# Side-chain changes in an antibody Fv modelled against a sulfur carrier protein

The target was the molybdopterin synthase sulfur carrier subunit from Pseudomonadota.

Target sequence: MNITVRYFASIREAMGTSSESLTTMATTVGALREELMARSEAAANALAHGKAVRMALNQEMCQGDAALKAGDEVAFFPPVTGG

Starting Fv, with its heavy chain (HC) and light chain (LC) each numbered sequentially: VH: QVQLQESGPGLVKPSQTLSLTCSFSGFSGSPGLNVVGWIRQPSGKGLEWLAHIVLTDEKAYNPSLKSRLTISKDTSKNQVSLKITSVTAADTAVYFCAHLNAFTMDFDYWGQGTLVTVSS VL: DIQMTQSTSSLSASVGDRVTITCRASQSIHGELNWYQQKPGKAVKLLIYYADELESGVPSRFSGSGSGTDYTLTISSLQQEDFATYFCQQSRDLPFTFGQGTKLEIK

Predicted starting complex, target first:
């Protein structure tokens, strides 16, 4: 399925872009996060499960079990409270 | 159309508690993506971030003032409040509330500000 | 805390001038820098975020640049409505901190 992913703050820096369209076999936001982590050491460090990373699906806060559909937009960003 | 408006007492005596209210409207997206912050500006001086609250109740405070600050929300009234205890003349400023973009961490919409004077 | 310094507190310029306002952070902020415009009696206005991204509705004569610790706001051809005070702000770390401001005055 085709989706749009957006990256913010230090995650944007680690991923080398603020946004991308990608084709994925991932069916949840959590599976997508793991797929992105596998791309590089920088991505793995920025999106690591031990990091305070927030996720949103179509402008709504979500957890890793949120289901993906074609055309969805997923955002990865740090918390505004510092952790 | 995002709007924020501050209200406050105008005048507060030293050692008392300053209470401010931010009334807001027009926010989009879920409460976890909406953040209201307080920034103050003493006359002729720069801007100082005080605190912010995510509308799901997560909070952050400026460490230099943390012991005197309490930020809270009342989502049923679309309001965020700030209390500053034990005020002195150094707390005299224009107080702004502003919306913080949770993704880019910029204050994209501001109120007009309310002047608070601390004087005997 | 990250300290933000705007070394120039006041600038005089004429309509049509190219104006550059500088901002320095006490440590690297990796482009996480915003610029604001403040006019008396008006709400503060966001101009630039992420050092160089123009906020929607802001005229294209405004631009930002910089990296690491050194950042600039540029107005390519100054207009009458651009006379205001300009603040930088870092969003890398809490507490968020602002520069002292640069007042742009008519010459």
């Amino acid at each position: 399925m085709n989706i749009t992913v957006r990256y913010f703050a230090s995650i944007r820096e680690a991923m080398g872009t603020s946004s991308e369209s990608l084709t994925t076999m991932a069916t949840t936001v959590g599976a997508l996060r793991e797929e992105l982590m596998a791309r590089s050491e920088a991505a793995a460090n920025a999106l690591a499960h031990g990091k305070a990373v927030r996720m949103a699906l179509n402008q709504e806060m979500c957890q890793g079990d949120a289901a993906l559909k074609a055309g969805d937009e997923v955002a990865f960003f740090p918390p505004v409270t510092g952790g | 159309q995002v709007q924020l408006q501050e209200s406050g007492p105008g005048l507060v005596k030293p050692s008392q508690t300053l209470s401010l209210t931010c009334s807001f409207s027009g926010f989009s997206g879920s409460p976890g993506l909406n953040v209201v912050g307080w920034i103050r500006q003493p006359s002729g001086k720069g801007l100082e971030w005080l605190a912010h609250i995510v509308l799901t109740d997560e909070k952050a405070y400026n460490p230099s003032l943390k012991s005197r600050l309490t930020i809270s929300k009342d989502t049923s009234k679309n309001q965020v409040s700030l209390k500053i205890t034990s005020v002195t003349a150094a707390d005299t400023a224009v107080y702004f509330c502003a919306h913080l973009n949770a993704f880019t961490m910029d204050f994209d919409y501001w109120g007009q500000g309310t002047l608070v004077t601390v004087s005997s | 805390d990250i300290q933000m310094t705007q070394s120039t507190s006041s600038l005089s310029a004429s309509v049509g001038d190219r104006v550059t306002i500088t901002c320095r952070a006490s440590q690297s902020i990796h482009g996480e820098l915003n610029w604001y415009q403040q006019k008396p009696g008006k709400a503060v206005k966001l101009l630039i975020y992420y050092a160089d991204e123009l906020e929607s509705g802001v005229p294209s004569r405004f631009s930002g640049s910089g990296s690491g610790t050194d950042y600039t706001l540029t107005i390519s051809s100054l207009q009458q409505e651009d006379f205001a005070t300009y603040f930088c702000q870092q969003s890398r770390d809490l507490p968020f901190t602002f520069g002292q401001g640069t007042k742009l005055e008519i010459k």

Binding was never measured, and all structures and outcomes described here are computational predictions.

## 1. HC H52M

HC H52, in CDR-H2, lay against target V80 and hydrogen-bonded to its backbone. Changing it to methionine was predicted to be harmful, so the starting Fv remained the template, the best design so far. The variant could not be placed reliably on the target. Methionine cannot reproduce the histidine's hydrogen bond, which may have mattered in this background.

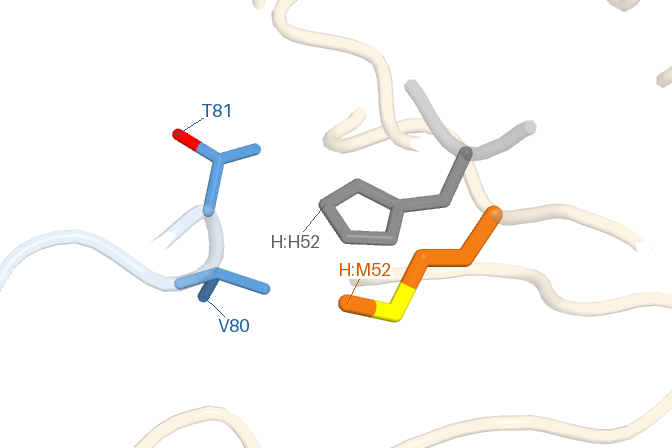
HC H52M, with the old side chain in gray, the new one in orange, and target V80 and T81 in blue. Dashes in these pictures mark polar contacts in a single prediction; the description keeps to bonds found in a majority of the models.

## 2. HC M105R

In CDR-H3, arginine replaced HC M105, which touched target V80. The calculation strongly favored this design, and it became the template. R105 kept the V80 contact, reached target A9 and hydrogen-bonded to the backbone of target P79, while HC E58 gained contact with target T81. Arginine probably suited the site because its long stem preserved the packing while its tip could donate a hydrogen bond to an exposed carbonyl.

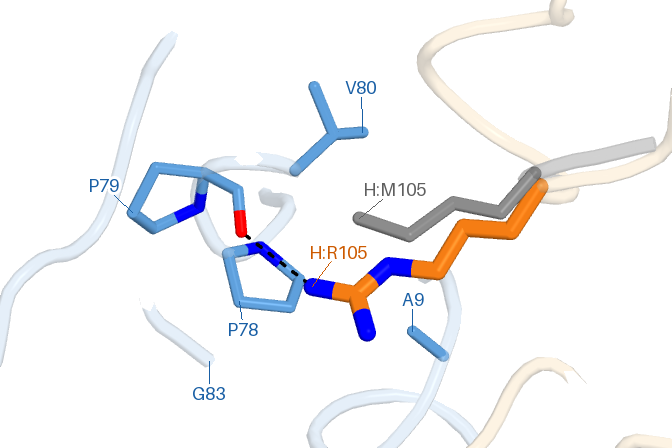
HC M105R with target A9, P78, P79, V80 and G83.

## 3. HC L100Y

HC L100, another CDR-H3 residue resting on target V80, was changed to tyrosine. This was predicted to weaken binding greatly and was not kept. No dependable binding geometry emerged, so crowding by the larger ring was only a possible explanation.

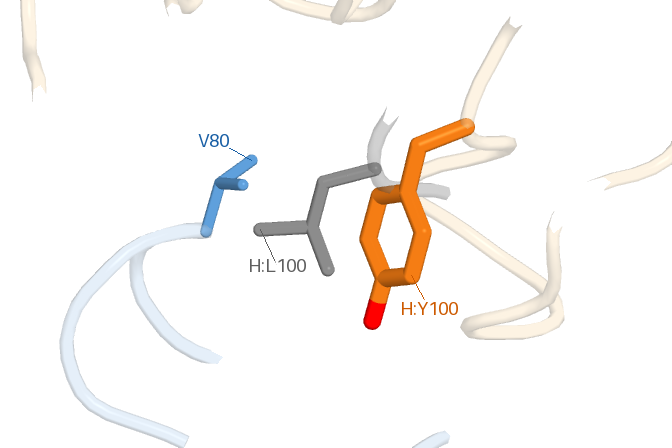
HC L100Y beside target V80.

## 4. HC F103Y

HC F103 in CDR-H3 covered a nonpolar patch formed by target F8, A56, A75 and F77. Tyrosine was predicted to be harmless here but offered no gain, and the template stood. Its ring met the same residues, suggesting that the added hydroxyl was accommodated without finding a useful partner.

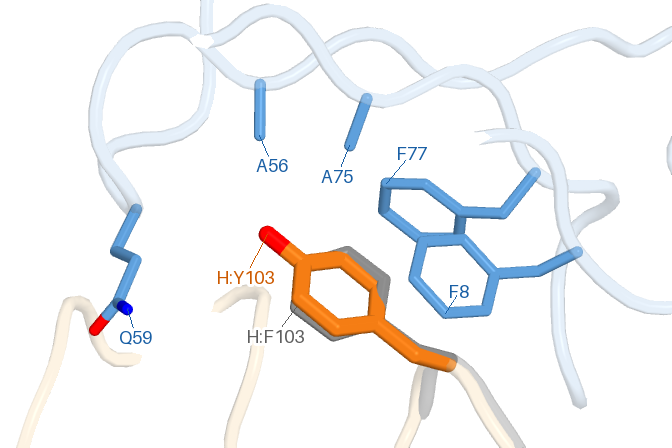
HC F103Y with target F8, A56, Q59, A75 and F77.

## 5. HC E58I

Isoleucine replaced HC E58, a CDR-H2 residue that formed a salt bridge with target R54 and touched target T81. The change was predicted to be very damaging and was dropped. I58 retained only the T81 contact, and new contacts from HC S30 and L33 to target E60 did not compensate. Removing the negative charge near R54 was a likely cause.

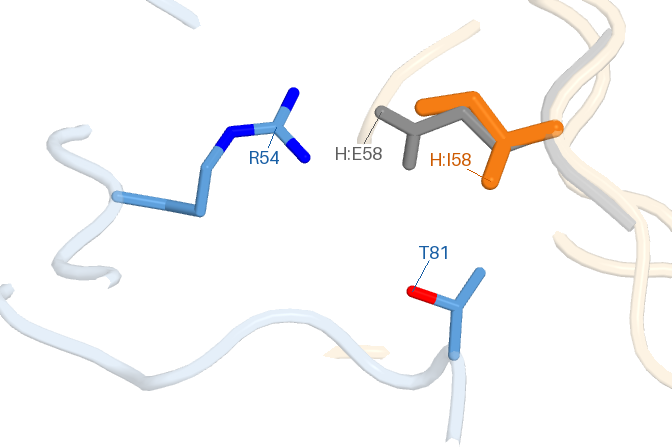
HC E58I with target R54 and T81.

## 6. HC E58D

The same glutamate, in contact with target R54 and T81, was next shortened to aspartate. The calculation was essentially indifferent, and E58 stayed. D58 touched T81 but, like isoleucine, made no salt bridge. Loss of the bridge alone therefore could not explain design 5; a negative charge near R54, or simply a polar side chain, may have been enough.

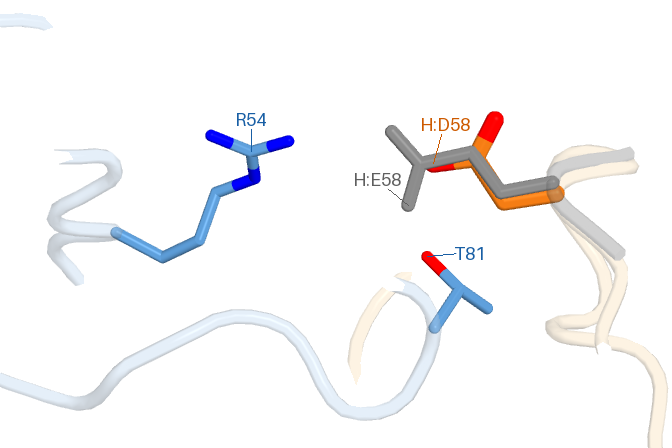
HC E58D with target R54 and T81.

## 7. HC R105Y

HC R105, which touched target A9 and V80 and bonded to the target P79 backbone, was exchanged for tyrosine. The calculation strongly disfavored the exchange, so arginine was retained. The modelled complex was too uncertain to interpret, although a rigid ring would plausibly struggle to follow arginine's path to the backbone.

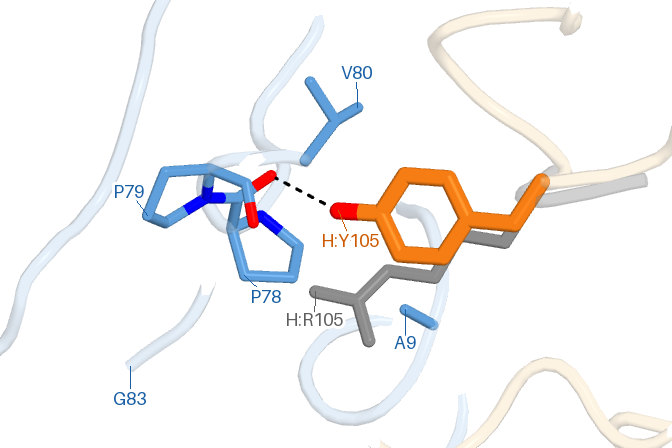
HC R105Y with target A9, P78, P79, V80 and G83.

## 8. HC H52M + HC F103M

Methionines replaced both HC H52, which packed against and hydrogen-bonded to target V80, and HC F103, which covered target F8, A56, A75 and F77. Together they were predicted to be advantageous, and this design became the template.

M52 touched V80 without a hydrogen bond, M103 kept only F8 and F77, and HC V35 and L100 lost their packing against V80. These reduced contacts did not explain the gain, though flexible side chains may have eased the fit. Neither change could be credited alone. H52M had been disfavored in design 1, so its effect may have depended on HC M103, HC R105 or both.

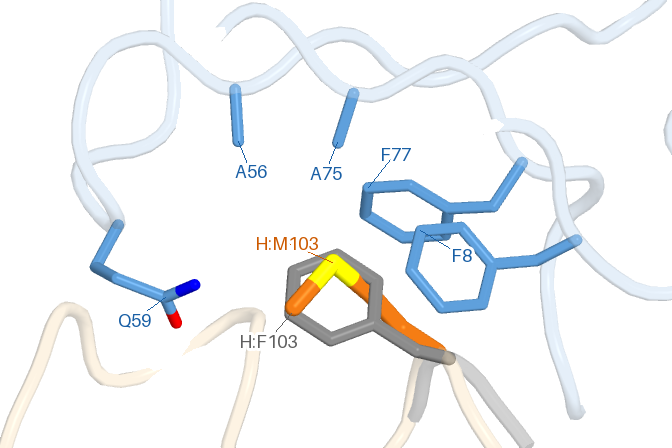
HC F103M with target F8, A56, Q59, A75 and F77.

## 9. HC S30K

In the new template, HC S30 of CDR-H1 sat against target E60 and M61, hydrogen-bonding to E60 and to the M61 backbone. Lysine in its place was predicted to be highly harmful and was discarded. K30 touched both residues but made neither bond. A positive charge beside E60 apparently could not substitute for a small, well-placed hydroxyl.

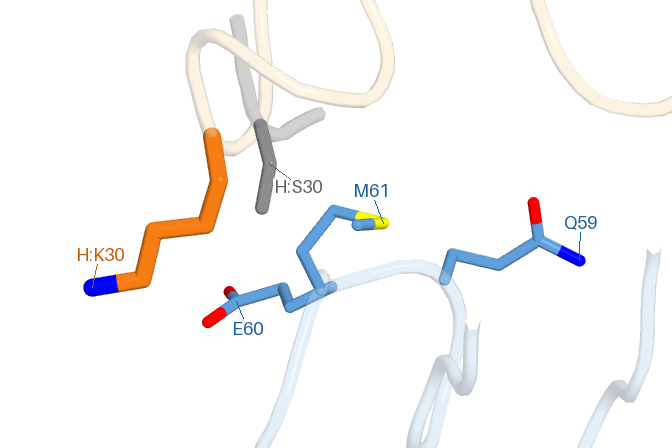
HC S30K with target Q59, E60 and M61.

## 10. HC K59L

HC K59 in CDR-H2, which only grazed target T81, was changed to leucine. The change was predicted to be tolerated, without benefit, and was not carried forward. L59 was equally peripheral, which probably explained why losing the charge mattered so little.

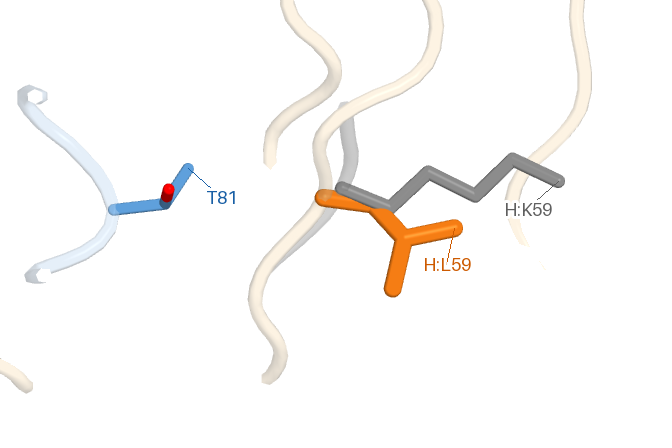
HC K59L near target T81.

## 11. HC S30L

Leucine was tried at HC S30, the hydrogen-bonding partner of target E60 and M61. Binding was predicted to weaken sharply, and serine remained. L30 touched only E60 and formed no hydrogen bonds. As with lysine, the penalty could have reflected the missing hydroxyl, the added bulk or both.

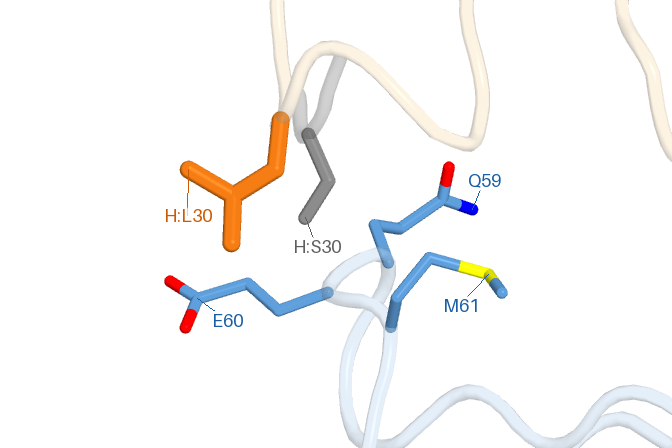
HC S30L with target Q59, E60 and M61.

## 12. HC V35W + LC E32L

Tryptophan replaced HC V35 in CDR-H1, which by now scarcely reached target V80, and leucine replaced LC E32 in CDR-L1, which lay against target A9. The pair was heavily disfavored by the calculation, leaving the template unchanged.

W35 contacted target V80 and T81, and L32 stayed on A9. HC E58 gained a hydrogen bond to T81, HC R105 gained one to the target G83 backbone, and HC L100 returned to V80, while HC A60 lost T81. The added contacts did not account for the outcome, and this design alone could not separate the two changes.

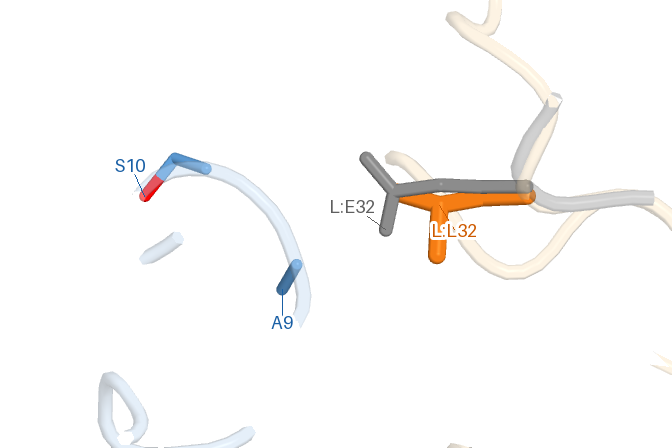
LC E32L with target A9 and S10.

## 13. HC G32Y

HC G32, a CDR-H1 glycine in marginal contact with target M61, was changed to tyrosine. This was predicted to be severely damaging and was set aside. Y32 packed against target R54, M61 and F77 and hydrogen-bonded to R54, but HC S30 lost its bond to the M61 backbone. The ring may have displaced the loop, or the loop may have needed a conformation accessible mainly to glycine.

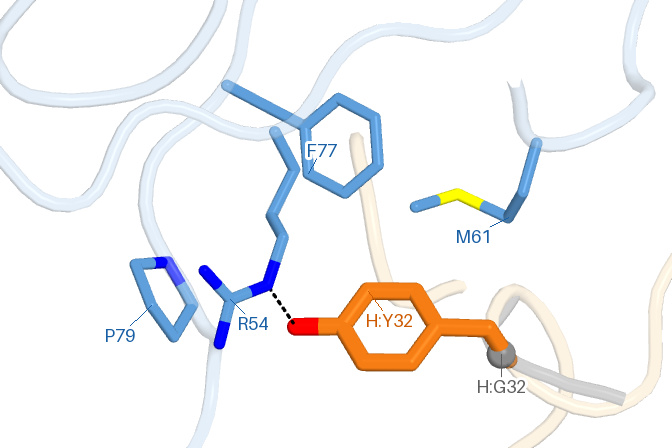
HC G32Y with target R54, M61, F77 and P79.

## 14. LC E32L

LC E32, the neighbor of target A9, was now changed to leucine on its own. It was predicted to strengthen binding, and the design became the template. L32 kept the A9 contact, although LC H30 lost its hydrogen bond to target E13. Leucine probably matched alanine's methyl group better than a carboxylate did, and may have relieved repulsion from E13. The comparison also implicated HC V35W in the penalty of design 12, perhaps through crowding.

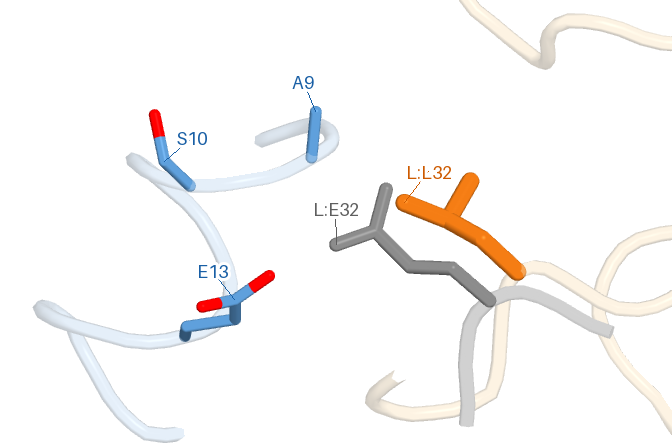
LC E32L with target A9, S10 and E13.

## 15. HC unchanged, LC H30K

Lysine replaced LC H30 in CDR-L1, which still leaned on target E13. The calculation showed no clear preference, so histidine was kept. K30 touched E13 without forming a salt bridge, suggesting that a nearby opposite charge added little on its own.

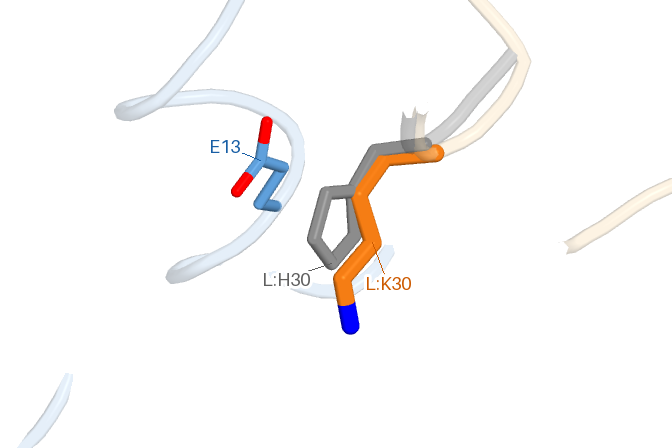
LC H30K beside target E13.

## 16. HC S30A + HC L100V

Alanine replaced HC S30, which hydrogen-bonded to target E60 and M61, and valine replaced HC L100, which only brushed target V80. The combination was predicted to be very harmful and was rejected. A30 retained only packing against M61, and V100 had no consistent target contact. Loss of the serine's bonds would fit designs 9 and 11, but a contribution from L100V could not be excluded.

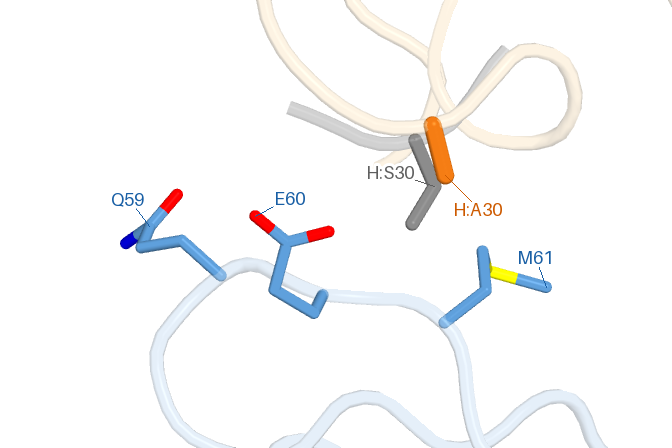
HC S30A with target Q59, E60 and M61.

## 17. LC L94Y

LC L94 in CDR-L3 rested against target T81. Changing it to tyrosine was predicted to weaken binding substantially, and leucine stayed. Y94 kept that contact and added hydrogen bonds to the backbone of target V80 and T81. The contacts thus left the penalty unexplained, though the larger ring may have strained the fit.

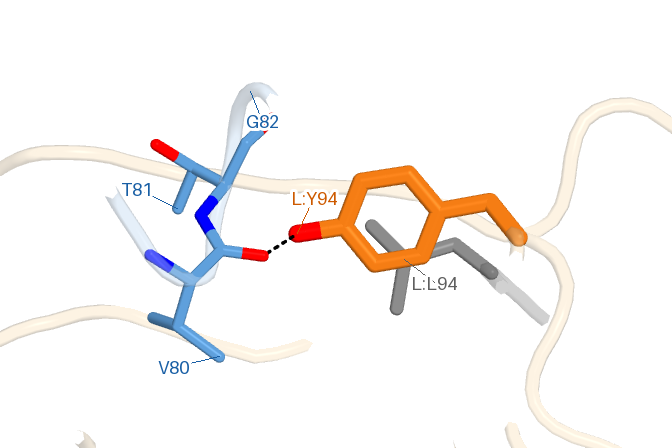
LC L94Y with target V80, T81 and G82.

## 18. HC R105V

Valine replaced HC R105, which lay against target V80 and bonded to the target P79 backbone. The calculation disfavored this by a wide margin, and the template was retained. V105 preserved the packing but not the hydrogen bond. Methionine, tyrosine and valine had all fared far worse than arginine, consistent with a need for both reach and a suitably placed donor.

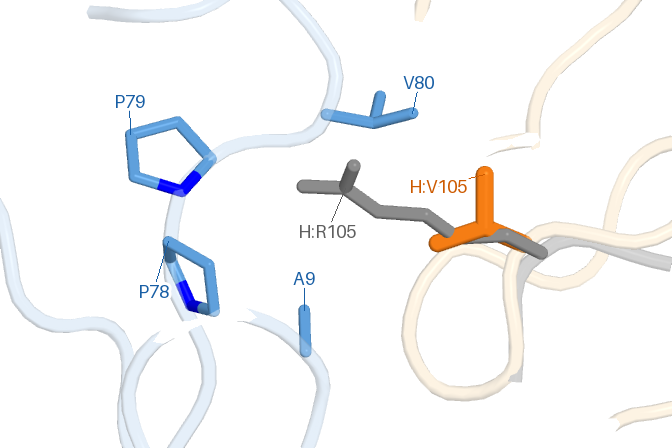
HC R105V with target A9, P78, P79 and V80.

## Final design and predicted preferences of the target

The best design overall was design 14, carrying HC H52M + HC F103M + HC M105R + LC E32L. The calculation favored it greatly over the starting Fv and modelled its interface with confidence.

Final sequence: VH: QVQLQESGPGLVKPSQTLSLTCSFSGFSGSPGLNVVGWIRQPSGKGLEWLAMIVLTDEKAYNPSLKSRLTISKDTSKNQVSLKITSVTAADTAVYFCAHLNAMTRDFDYWGQGTLVTVSS VL: DIQMTQSTSSLSASVGDRVTITCRASQSIHGLLNWYQQKPGKAVKLLIYYADELESGVPSRFSGSGSGTDYTLTISSLQQEDFATYFCQQSRDLPFTFGQGTKLEIK

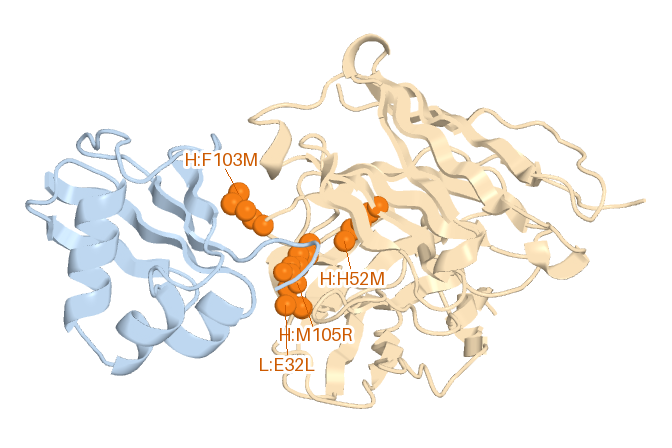
The final complex, with the target in pale blue, the binder in pale orange and the side chains that differ from the start as orange spheres.

The predictions favored three polar anchors: arginine at HC 105 to reach the target P79 backbone, serine at HC 30 to bond with target E60 and M61, and an acidic residue at HC 58 near target R54.

Around these, they favored nonpolar side chains of moderate size: leucine at LC 32 against target A9, leucine at LC 94 against target T81 and, as a pair, methionines at HC 52 against target V80 and HC 103 against target F8 and F77. HC L33, A60 and T104 and LC Y50 and R92, the last in a salt bridge with target E13, also formed part of the interface but were never varied. HC 59 and LC 30 each tolerated the one alternative tried.

The predictions argued against removing the anchors and against introducing large aromatic residues at HC 32, 35, 100 or 105 or at LC 94. Even where such rings added contacts or hydrogen bonds, binding was predicted to be much weaker.